Nanobody substitutions against an Aha1-like domain from Clostridium swellfunianum

A helix that mixes greasy side chains with alanine, glycine and polar residues poses an awkward problem: a binder must cover uneven nonpolar surface without burying polar groups unpaired. This site offered such a helix, beside acidic loops and a cysteine-rich tail. The target was the Activator of Hsp90 ATPase homologue 1/2-like C-terminal domain-containing protein of Clostridium swellfunianum, and the binder was a nanobody. All structures and binding effects here came from computation, not measurement.

Target sequence: MKTLTFETTILTTLEKLWSAWTCPELITKWFAPEANISPVVGGAFELFFDPSNKEHMTTKGCKIIEFNPYKTLSVTWKGPDDFENIMNKTPLTVVNVTFLEEGKLLKVKVAHCGFGDDKQWNDAINWHEIAWNGVLISLKDYLENNEGVCCCCS

Starting nanobody: QVQLVESGGGLVQAGDSLRLSCAASGLTLSNYIMGWFRQAPGREREFVASILSNSPYTYGTDSVKGRFAISRDNAKNTMYLQMNSLKPEDTAVYYCAALDPRRPGFGYLYWGQGTQVTVSS

Folding the sequences together gives this model.
């Protein structure tokens, strides 16, 4: 099992950063064009990267498994369609997001756990390394400059 | 048709610097998330660094932090990897890759054919 880790620092408030991840009206400014989020443990965490076909490129069926306001958000995850035979069946991978204050800046850490180690999983890892870095750059641009660009959006 | 062509590899000694280039055709580099990967013989391809098309911000993996810097020149449609303080463990074939953030690539990255970097002790 492999864990991918990513982090960035953002000049923002904790309230804005938390809301960017948990409020469906805000997450659609920087992550995915459409979202369904019920912000409680067991609630939905569903992103739709192709609004014209919600059965594809989606985390439909994914749930919040840890919800500690302003500190930790953990969700089950699904991959893009090309990796559905490894990522979209049980056990799902898990994304852990943590928020840390560092002076006037906020650090966001993303830990994506549950990747296997064969060839097909390695292709999924390579894809997510590019995609997650793009997502965090978009988040930073959104919160600092109101210039978010959804990664892997249509 | 998309093509990514790496260049600038070679044989160097530990402590030396190299600059790799990734020239793109068939895509406008500023519209893509770009990255560098490397693969040593008998090992898995590993992520090195990435840059978002419209942002000055970049990300690099811990093993190259402070030594490697990714950059781009949109007018030349070219991405670069500046590699400083090279170590023998940096020996690998280096690949550039591109992801279109506006089209679901469906797990598909565009890849270059690679350029060899060899660092002797």
């Amino acid at each position: 099992m492999k864990t991918l880790t990513f982090e960035t620092t953002i000049l923002t408030t904790l309230e804005k950063l938390w809301s960017a991840w948990t409020c469906p009206e805000l997450i659609t400014k920087w992550f995915a064009p459409e979202a369904n989020i019920s912000p409680v443990v067991g609630g939905a965490f569903e992103l739709f990267f192709d609004p014209s076909n919600k059965e594809h490129m989606t985390t439909k069926g994914c749930k919040i498994i840890e919800f500690n306001p302003y500190k930790t958000l953990s969700v089950t995850w699904k991959g893009p369609d090309d990796f559905e035979n490894i990522m979209n069946k049980t056990p799902l991978t898990v994304v852990n997001v943590t928020f840390l204050e560092e002076g006037k800046l906020l650090k966001v850490k993303v830990a994506h756990c549950g990747f296997g180690d064969d060839k097909q999983w390695n292709d999924a890892i390579n894809w997510h390394e590019i995609a997650w870095n793009g997502v965090l750059i978009s988040l930073k641009d959104y919160l600092e400059n109101n210039e978010g660009v959804c990664c892997c959006c249509s | 048709q998309v093509q990514l062509v790496e260049s600038g590899g070679g044989l160097v000694q530990a402590g030396d610097s190299l600059r790799l280039s990734c020239a793109a055709s068939g895509l406008t580099l500023s519209n893509y998330i770009m990255g560098w990967f490397r693969q040593a013989p008998g090992r898995e391809r590993e992520f090195v660094a990435s840059i978002l098309s419209n942002s000055p911000y970049t990300y690099g993996t811990d093993s190259v932090k402070g030594r490697f810097a990714i950059s781009r020149d949109n007018a030349k449609n070219t991405m670069y990897l500046q590699m400083n303080s090279l170590k023998p463990e940096d020996t690998a074939v280096y690949y550039c890759a591109a992801l279109d953030p506006r089209r679901p690539g469906f797990g598909y990255l565009y890849w270059g054919q690679g350029t060899q970097v060899t660092v002797s002790s």

Numbering ran sequentially along each chain, not by an antibody scheme. Every substitution was in the binder, and each variant was built on and compared with the baseline, the best design so far.

The first variant was G35N + Y59H. In CDR1, G35 grazed target I130, and in CDR2, Y59 rested on target N133. When binding was assessed, the variant was predicted to bind far less strongly than the baseline. No reliable pose emerged, so crowding at 35 and a smaller ring at 59 remained only possible causes.

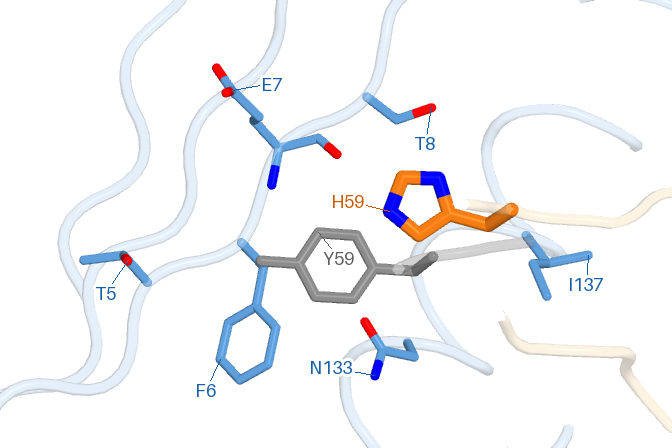
Y59H near target E7, N133 and I137, with the old side chain gray, the new one orange and target residues blue. In every panel, a dashed line is a polar contact in that particular model; the text follows the consensus of the predictions, so the two can differ.

P104->R + L109->Y changed CDR3, where P104 lay against target M57 and L109 against target N126, W127 and I130. The pair greatly weakened predicted affinity. The complex could not be modelled confidently; a charge and a bulky ring may have fitted poorly where compact nonpolar residues had been.

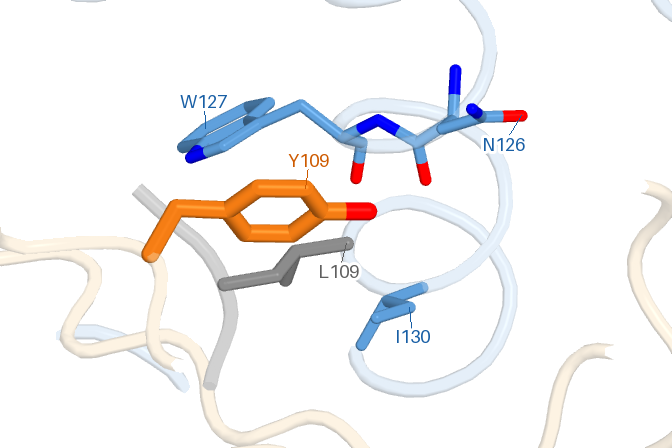
L109Y with target N126, W127 and I130.

I33->P + L52->S + P104->G altered all three CDRs. I33 covered target I130 and G134, L52 met target I137, and P104 met target M57. The substitutions made the modelled binder bind much worse. It had no dependable pose, perhaps because nonpolar contact and backbone flexibility changed in several places together.

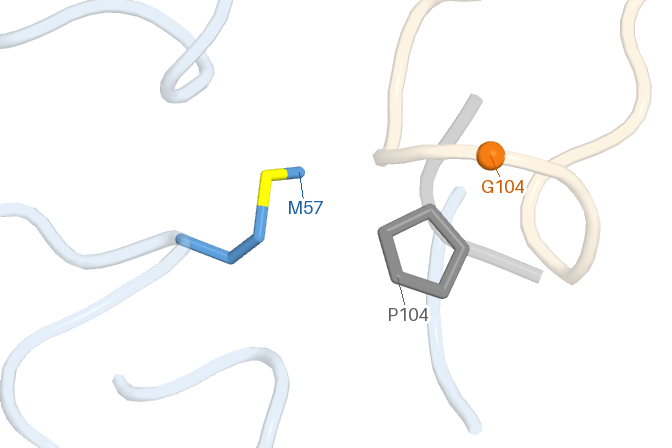
P104G by target M57, with the variant laid onto the baseline's pose.

I33->W + G105->N replaced the isoleucine over target I130 and G134, and a CDR3 glycine that brushed target D82. The pair boosted predicted affinity and became the baseline. W33 kept the old contacts and added target A131, V135 and C151, while N105 only skimmed target D50, H56 and M57. Binder R45 gained a backbone hydrogen bond to target N122, and binder Y57 lost its bond to target E144. The broad indole probably suited the flat patch left by the target's alanine and glycine, although it was not tested alone.

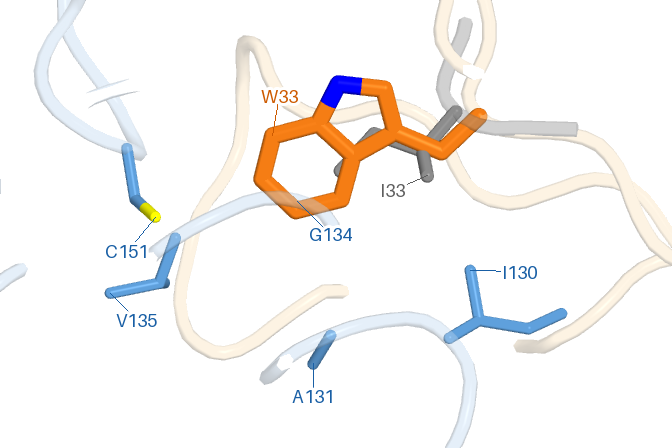
I33W with target I130, A131, G134, V135 and C151.

Next came L52->D + N105->T. L52 now lay on target N133, G134 and I137, and N105 was peripheral. Against the target, the variant was predicted to perform on par with the baseline, which was retained. D52 kept only I137 and sat near the like charge of target D141, while T105 made glancing contacts. Leucine's wider coverage was apparently dispensable.

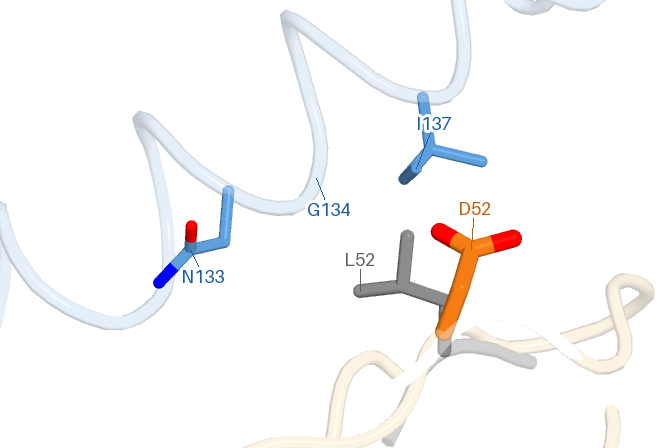
L52D with target N133, G134 and I137.

Y57->N + L99->K changed a CDR2 ring lying on target I137 and K140, and a CDR3 leucine set against target W127, I130 and A131. The variant was computed to bind far less strongly than the baseline. No trustworthy pose was found. Placing a lysine charge on that nonpolar patch was a plausible cause, though not an isolated one.

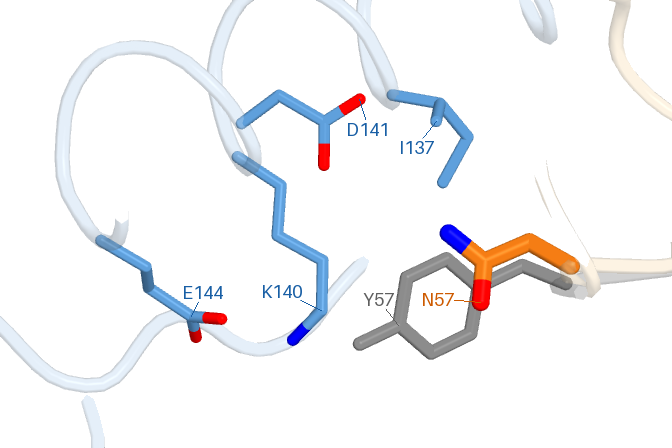
Y57N near target I137, K140, D141 and E144, overlaid on the baseline's pose.

L99->I + G107->E + Y108->F involved the same leucine, along with G107, which grazed target D82, and Y108, which leaned on it. The set weakened predicted affinity. I99 lost target A131, and F108 hardly reached D82. E107 hydrogen-bonded to target H56 and, through the backbone, to target W127, but approached the acidic target D81 and D82. Repulsion and looser packing may have outweighed the new bonds.

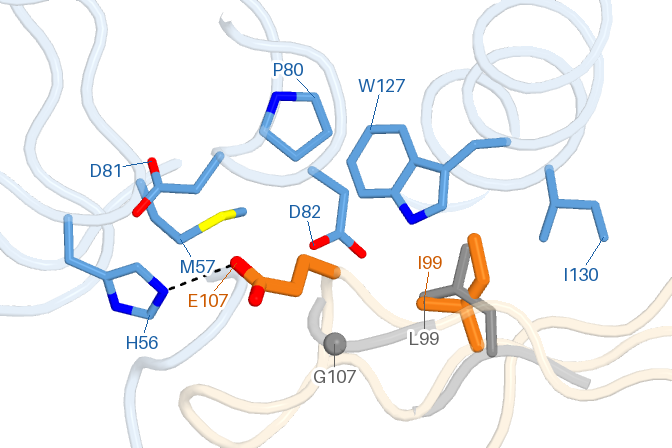
L99I and G107E with target H56, M57, D81, D82, W127 and I130.

W33->I + L52->I changed neighbours on the target helix: W33 spanned I130 to V135 and reached C151, and L52 covered N133, G134 and I137. The pair made predicted binding much worse, and no pose was reliable. Since I33 had docked in the starting design, branching next to the backbone at 52 may have compounded the loss of the indole.

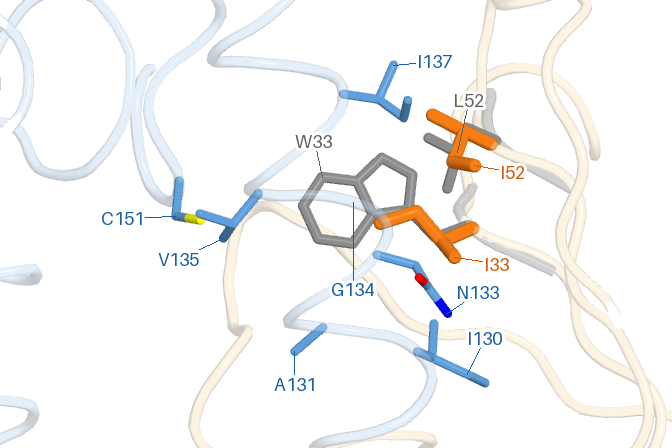
W33I and L52I along target I130, A131, N133, G134, V135 and I137, overlaid on the baseline's pose.

In A97->I + P104->F + L109->V, A97 had skimmed target I130, P104 had skimmed target C152, and L109 had rested on target N126 and W127. The substitutions severely compromised predicted affinity. Without a credible pose, extra bulk at 97 or 104 could not be distinguished from shorter reach at 109.

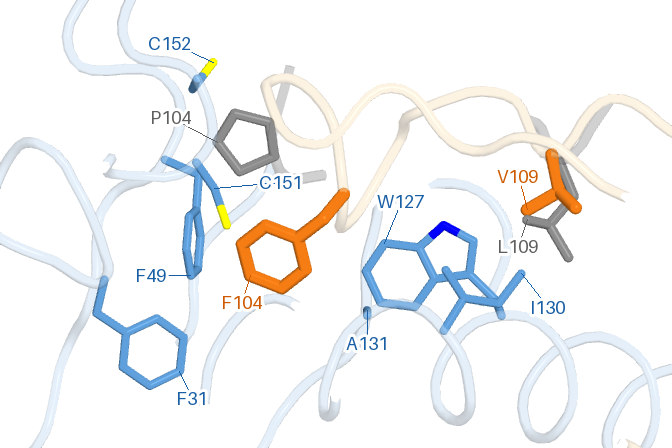
P104F and L109V near target F49, W127, I130, C151 and C152, overlaid on the baseline's pose.

W33->I + P104->G + N105->G exchanged the helix-covering tryptophan and two residues at the interface rim. The variant was predicted to perform worse than the baseline. I33 reached only target I130 and G134, and neither glycine held a contact, which pointed to lost coverage as the likely cost. This was the starting sequence plus P104->G, and it still docked, so that glycine alone did not explain the earlier loss of pose with I33->P + L52->S.

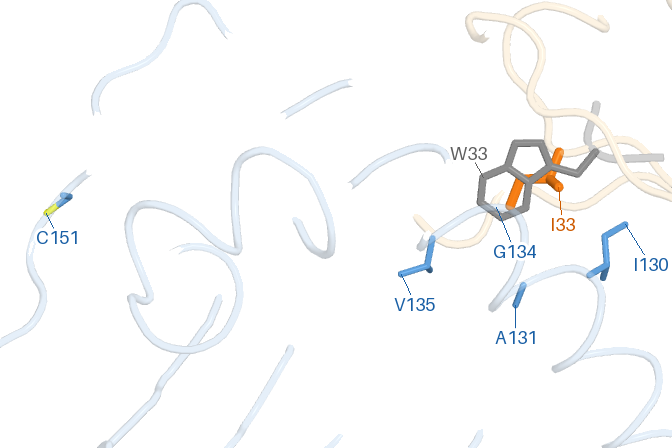
W33I with target I130, A131, G134, V135 and C151.

F106->V + L109->I changed CDR3 residues lying on target W127, with F106 also on target C151 and L109 on target N126. The variant was expected to bind less strongly than the baseline. I109 kept both partners, but V106 merely brushed target P80, D82 and W127. Valine was probably too short to replace the ring, and a new hydrogen bond from binder S55 to target D141 did not compensate.

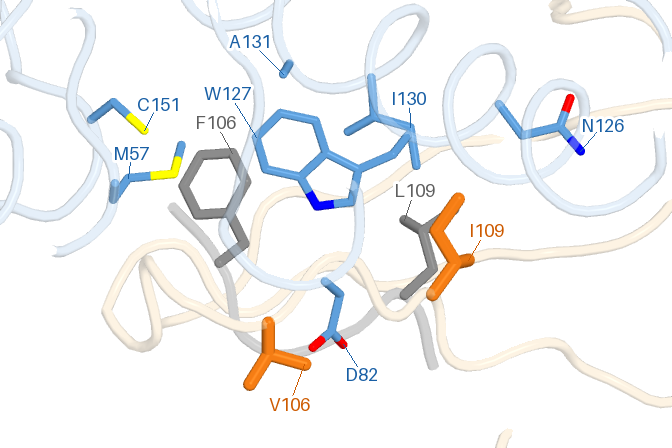
L109I and F106V with target D82, N126, W127, I130 and C151.

G35->Q + L99->V + P104->M altered light contacts with target I130 at 35 and target C152 at 104, plus the leucine against target W127, I130 and A131. The set sharply weakened predicted affinity. The placement was too uncertain to read, though crowding at 35 and underfilling at 99 were both plausible.

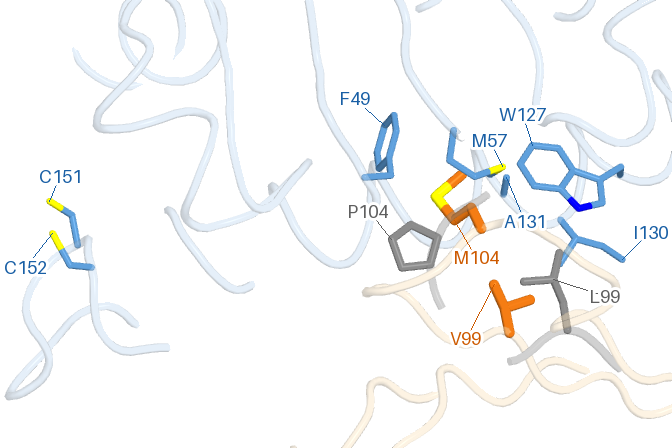
P104M and L99V near target M57, W127, I130, A131 and C152.

W33->V + N105->P replaced the indole on the target helix and the asparagine skimming target D50, H56 and M57. The pair made the modelled binder bind worse. V33, like isoleucine, covered only target I130 and G134, and P105 held no contact. A small branched residue again seemed unable to reach target A131 and V135.

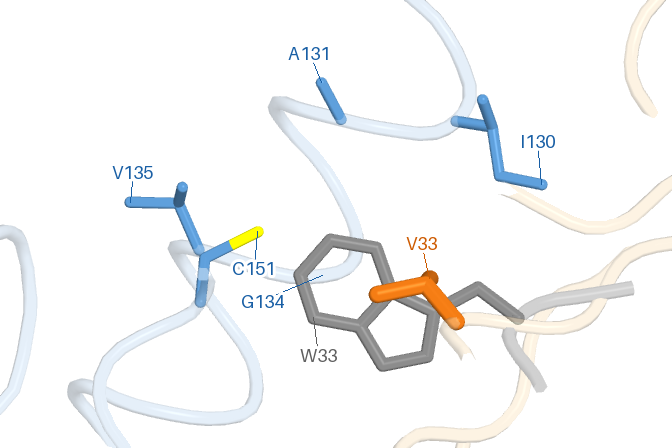
W33V with target I130, A131, G134, V135 and C151.

S55->A + L109->N changed a CDR2 serine that grazed target I137 and the leucine on target N126 and W127. The pair heavily compromised predicted affinity. A55 made no lasting contact, N109 kept only W127, and binder R45 lost its bond to target N122. As the serine had touched so little, a polar amide against the target's tryptophan was the likelier cause.

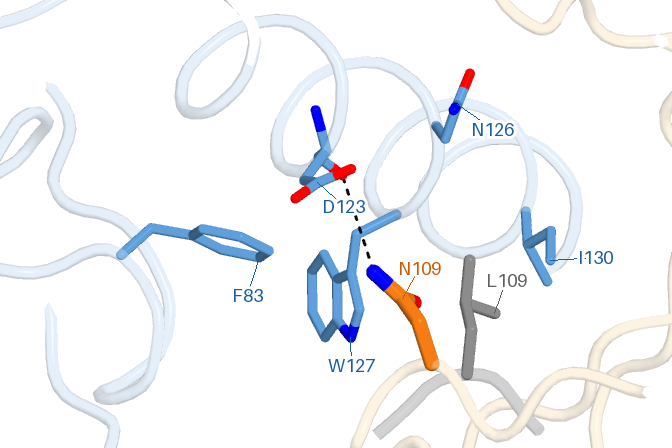
L109N with target N126, W127 and I130.

In Y57->Q + P101->L, Y57 had lain on target I137 and K140, and P101 in CDR3 had shared a backbone hydrogen bond with target C152. The variant was predicted to perform better than the baseline and replaced it. Neither new residue held a steady contact. Instead, binder P56 settled on target I137, and binder T58 hydrogen-bonded to target N133, which binder Y59 left. CDR2 may have reseated favorably, but the contacts did not clearly explain the gain.

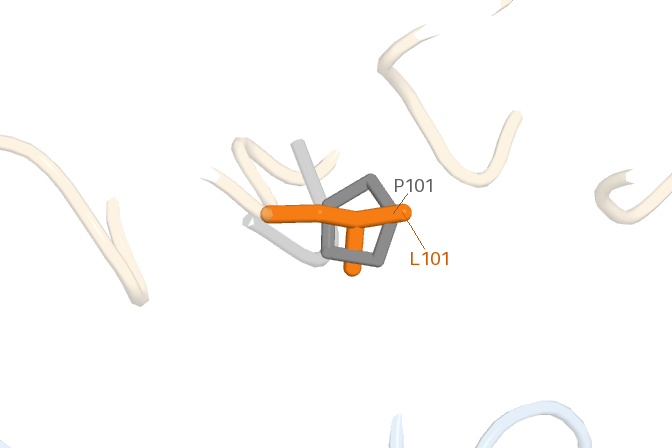
P101L, with no target residue close enough to be drawn.

W33->N + F106->I came next. In this baseline, W33 covered target A131, G134 and V135, and F106 lay on target F49 and M57. The variant was computed to bind less strongly than the baseline. N33 scarcely touched the helix, I106 traded F49 for target D50 and C152, and the new P56 and T58 contacts disappeared. Losing either aromatic surface could have been responsible.

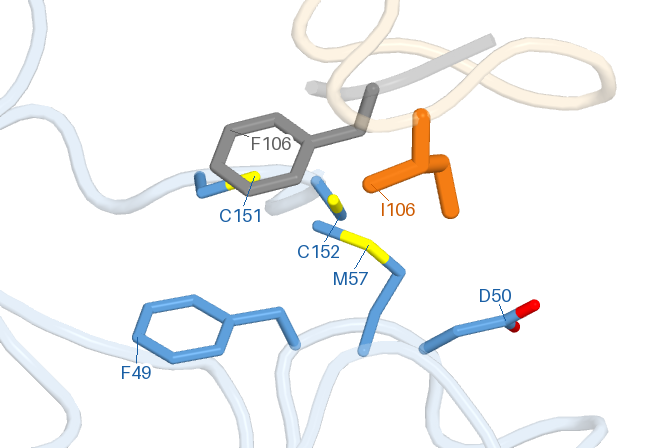
F106I with target F49, D50, M57, C151 and C152.

G35->F + L109->F put rings where glycine had grazed target I130 and leucine had met target W127. The pair greatly weakened predicted affinity. No convincing pose was obtained, consistent with too little room at one or both positions.

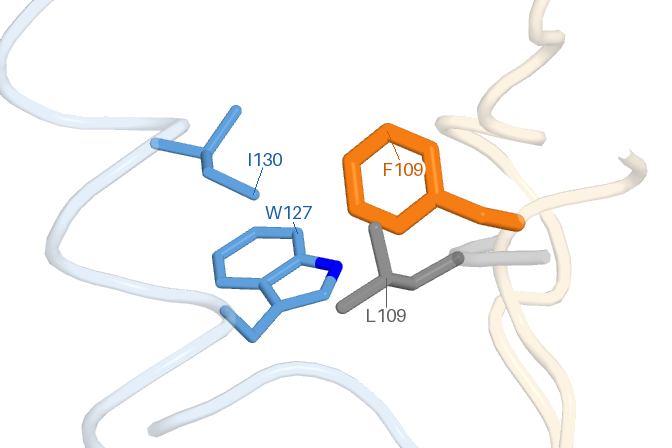
L109F with target W127 and I130.

L52->A + D100->G + N105->G trimmed the leucine on target G134 and I137, and two CDR3 residues without steady contacts. The set made the modelled binder bind better and became the baseline. A52 still met I137, neither glycine held a contact, and binder L101 formed a backbone hydrogen bond with target C152, while T58 lost its bond to target N133. The glycines may have let CDR3 settle against the tail, or removing a negative charge may have helped near an acidic target; the effects were not separated.

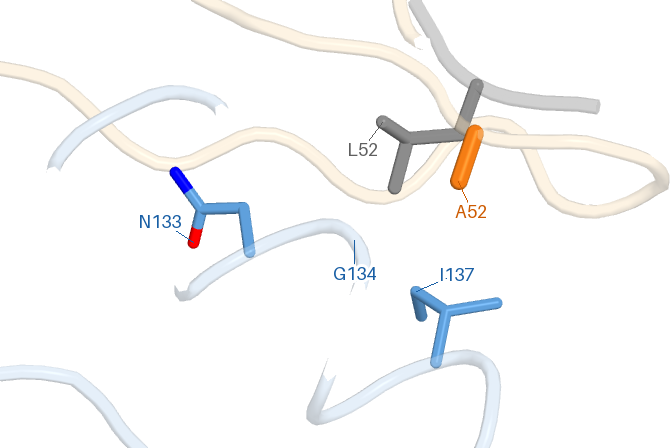
L52A with target N133, G134 and I137.

That variant was the best overall, with a confidently modelled interface and far better predicted binding than the start. It carried I33->W + L52->A + Y57->Q + D100->G + P101->L, with position 105 back to glycine.

Final nanobody: QVQLVESGGGLVQAGDSLRLSCAASGLTLSNYWMGWFRQAPGREREFVASIASNSPQTYGTDSVKGRFAISRDNAKNTMYLQMNSLKPEDTAVYYCAALGLRRPGFGYLYWGQGTQVTVSS

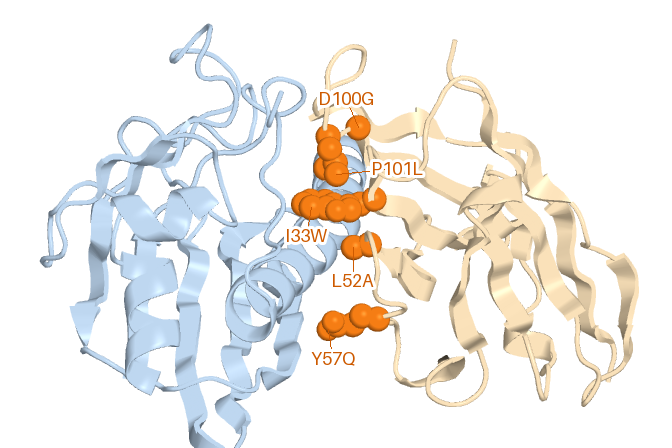
The final complex, with the target pale blue, the binder pale orange and side chains that differ from the start as orange spheres.

For this target, the predictions favored broad nonpolar cover of the helix: tryptophan at binder 33 over target A131, G134 and V135, and leucines at binder 99 and 109 against target W127. Framework F37, F47 and W111 covered target N126, E129 and I130, and binder Y59 met target N133. CDR3 held the loops and tail, with F106 on target F49, M57, C151 and C152, a salt bridge from R103 to target D50, and backbone hydrogen bonds from L101 to target C152 and G107 to target W127. Binder positions 52, 57, 100 and 105 did not need large side chains.

The predictions disfavored smaller residues at 33 or 106, any side chain tried at 35, the replacements tried for either leucine, and an acid at 107 beside target D81 and D82. Each was tested alongside other substitutions, so these were recurring or chemically plausible patterns rather than isolated effects.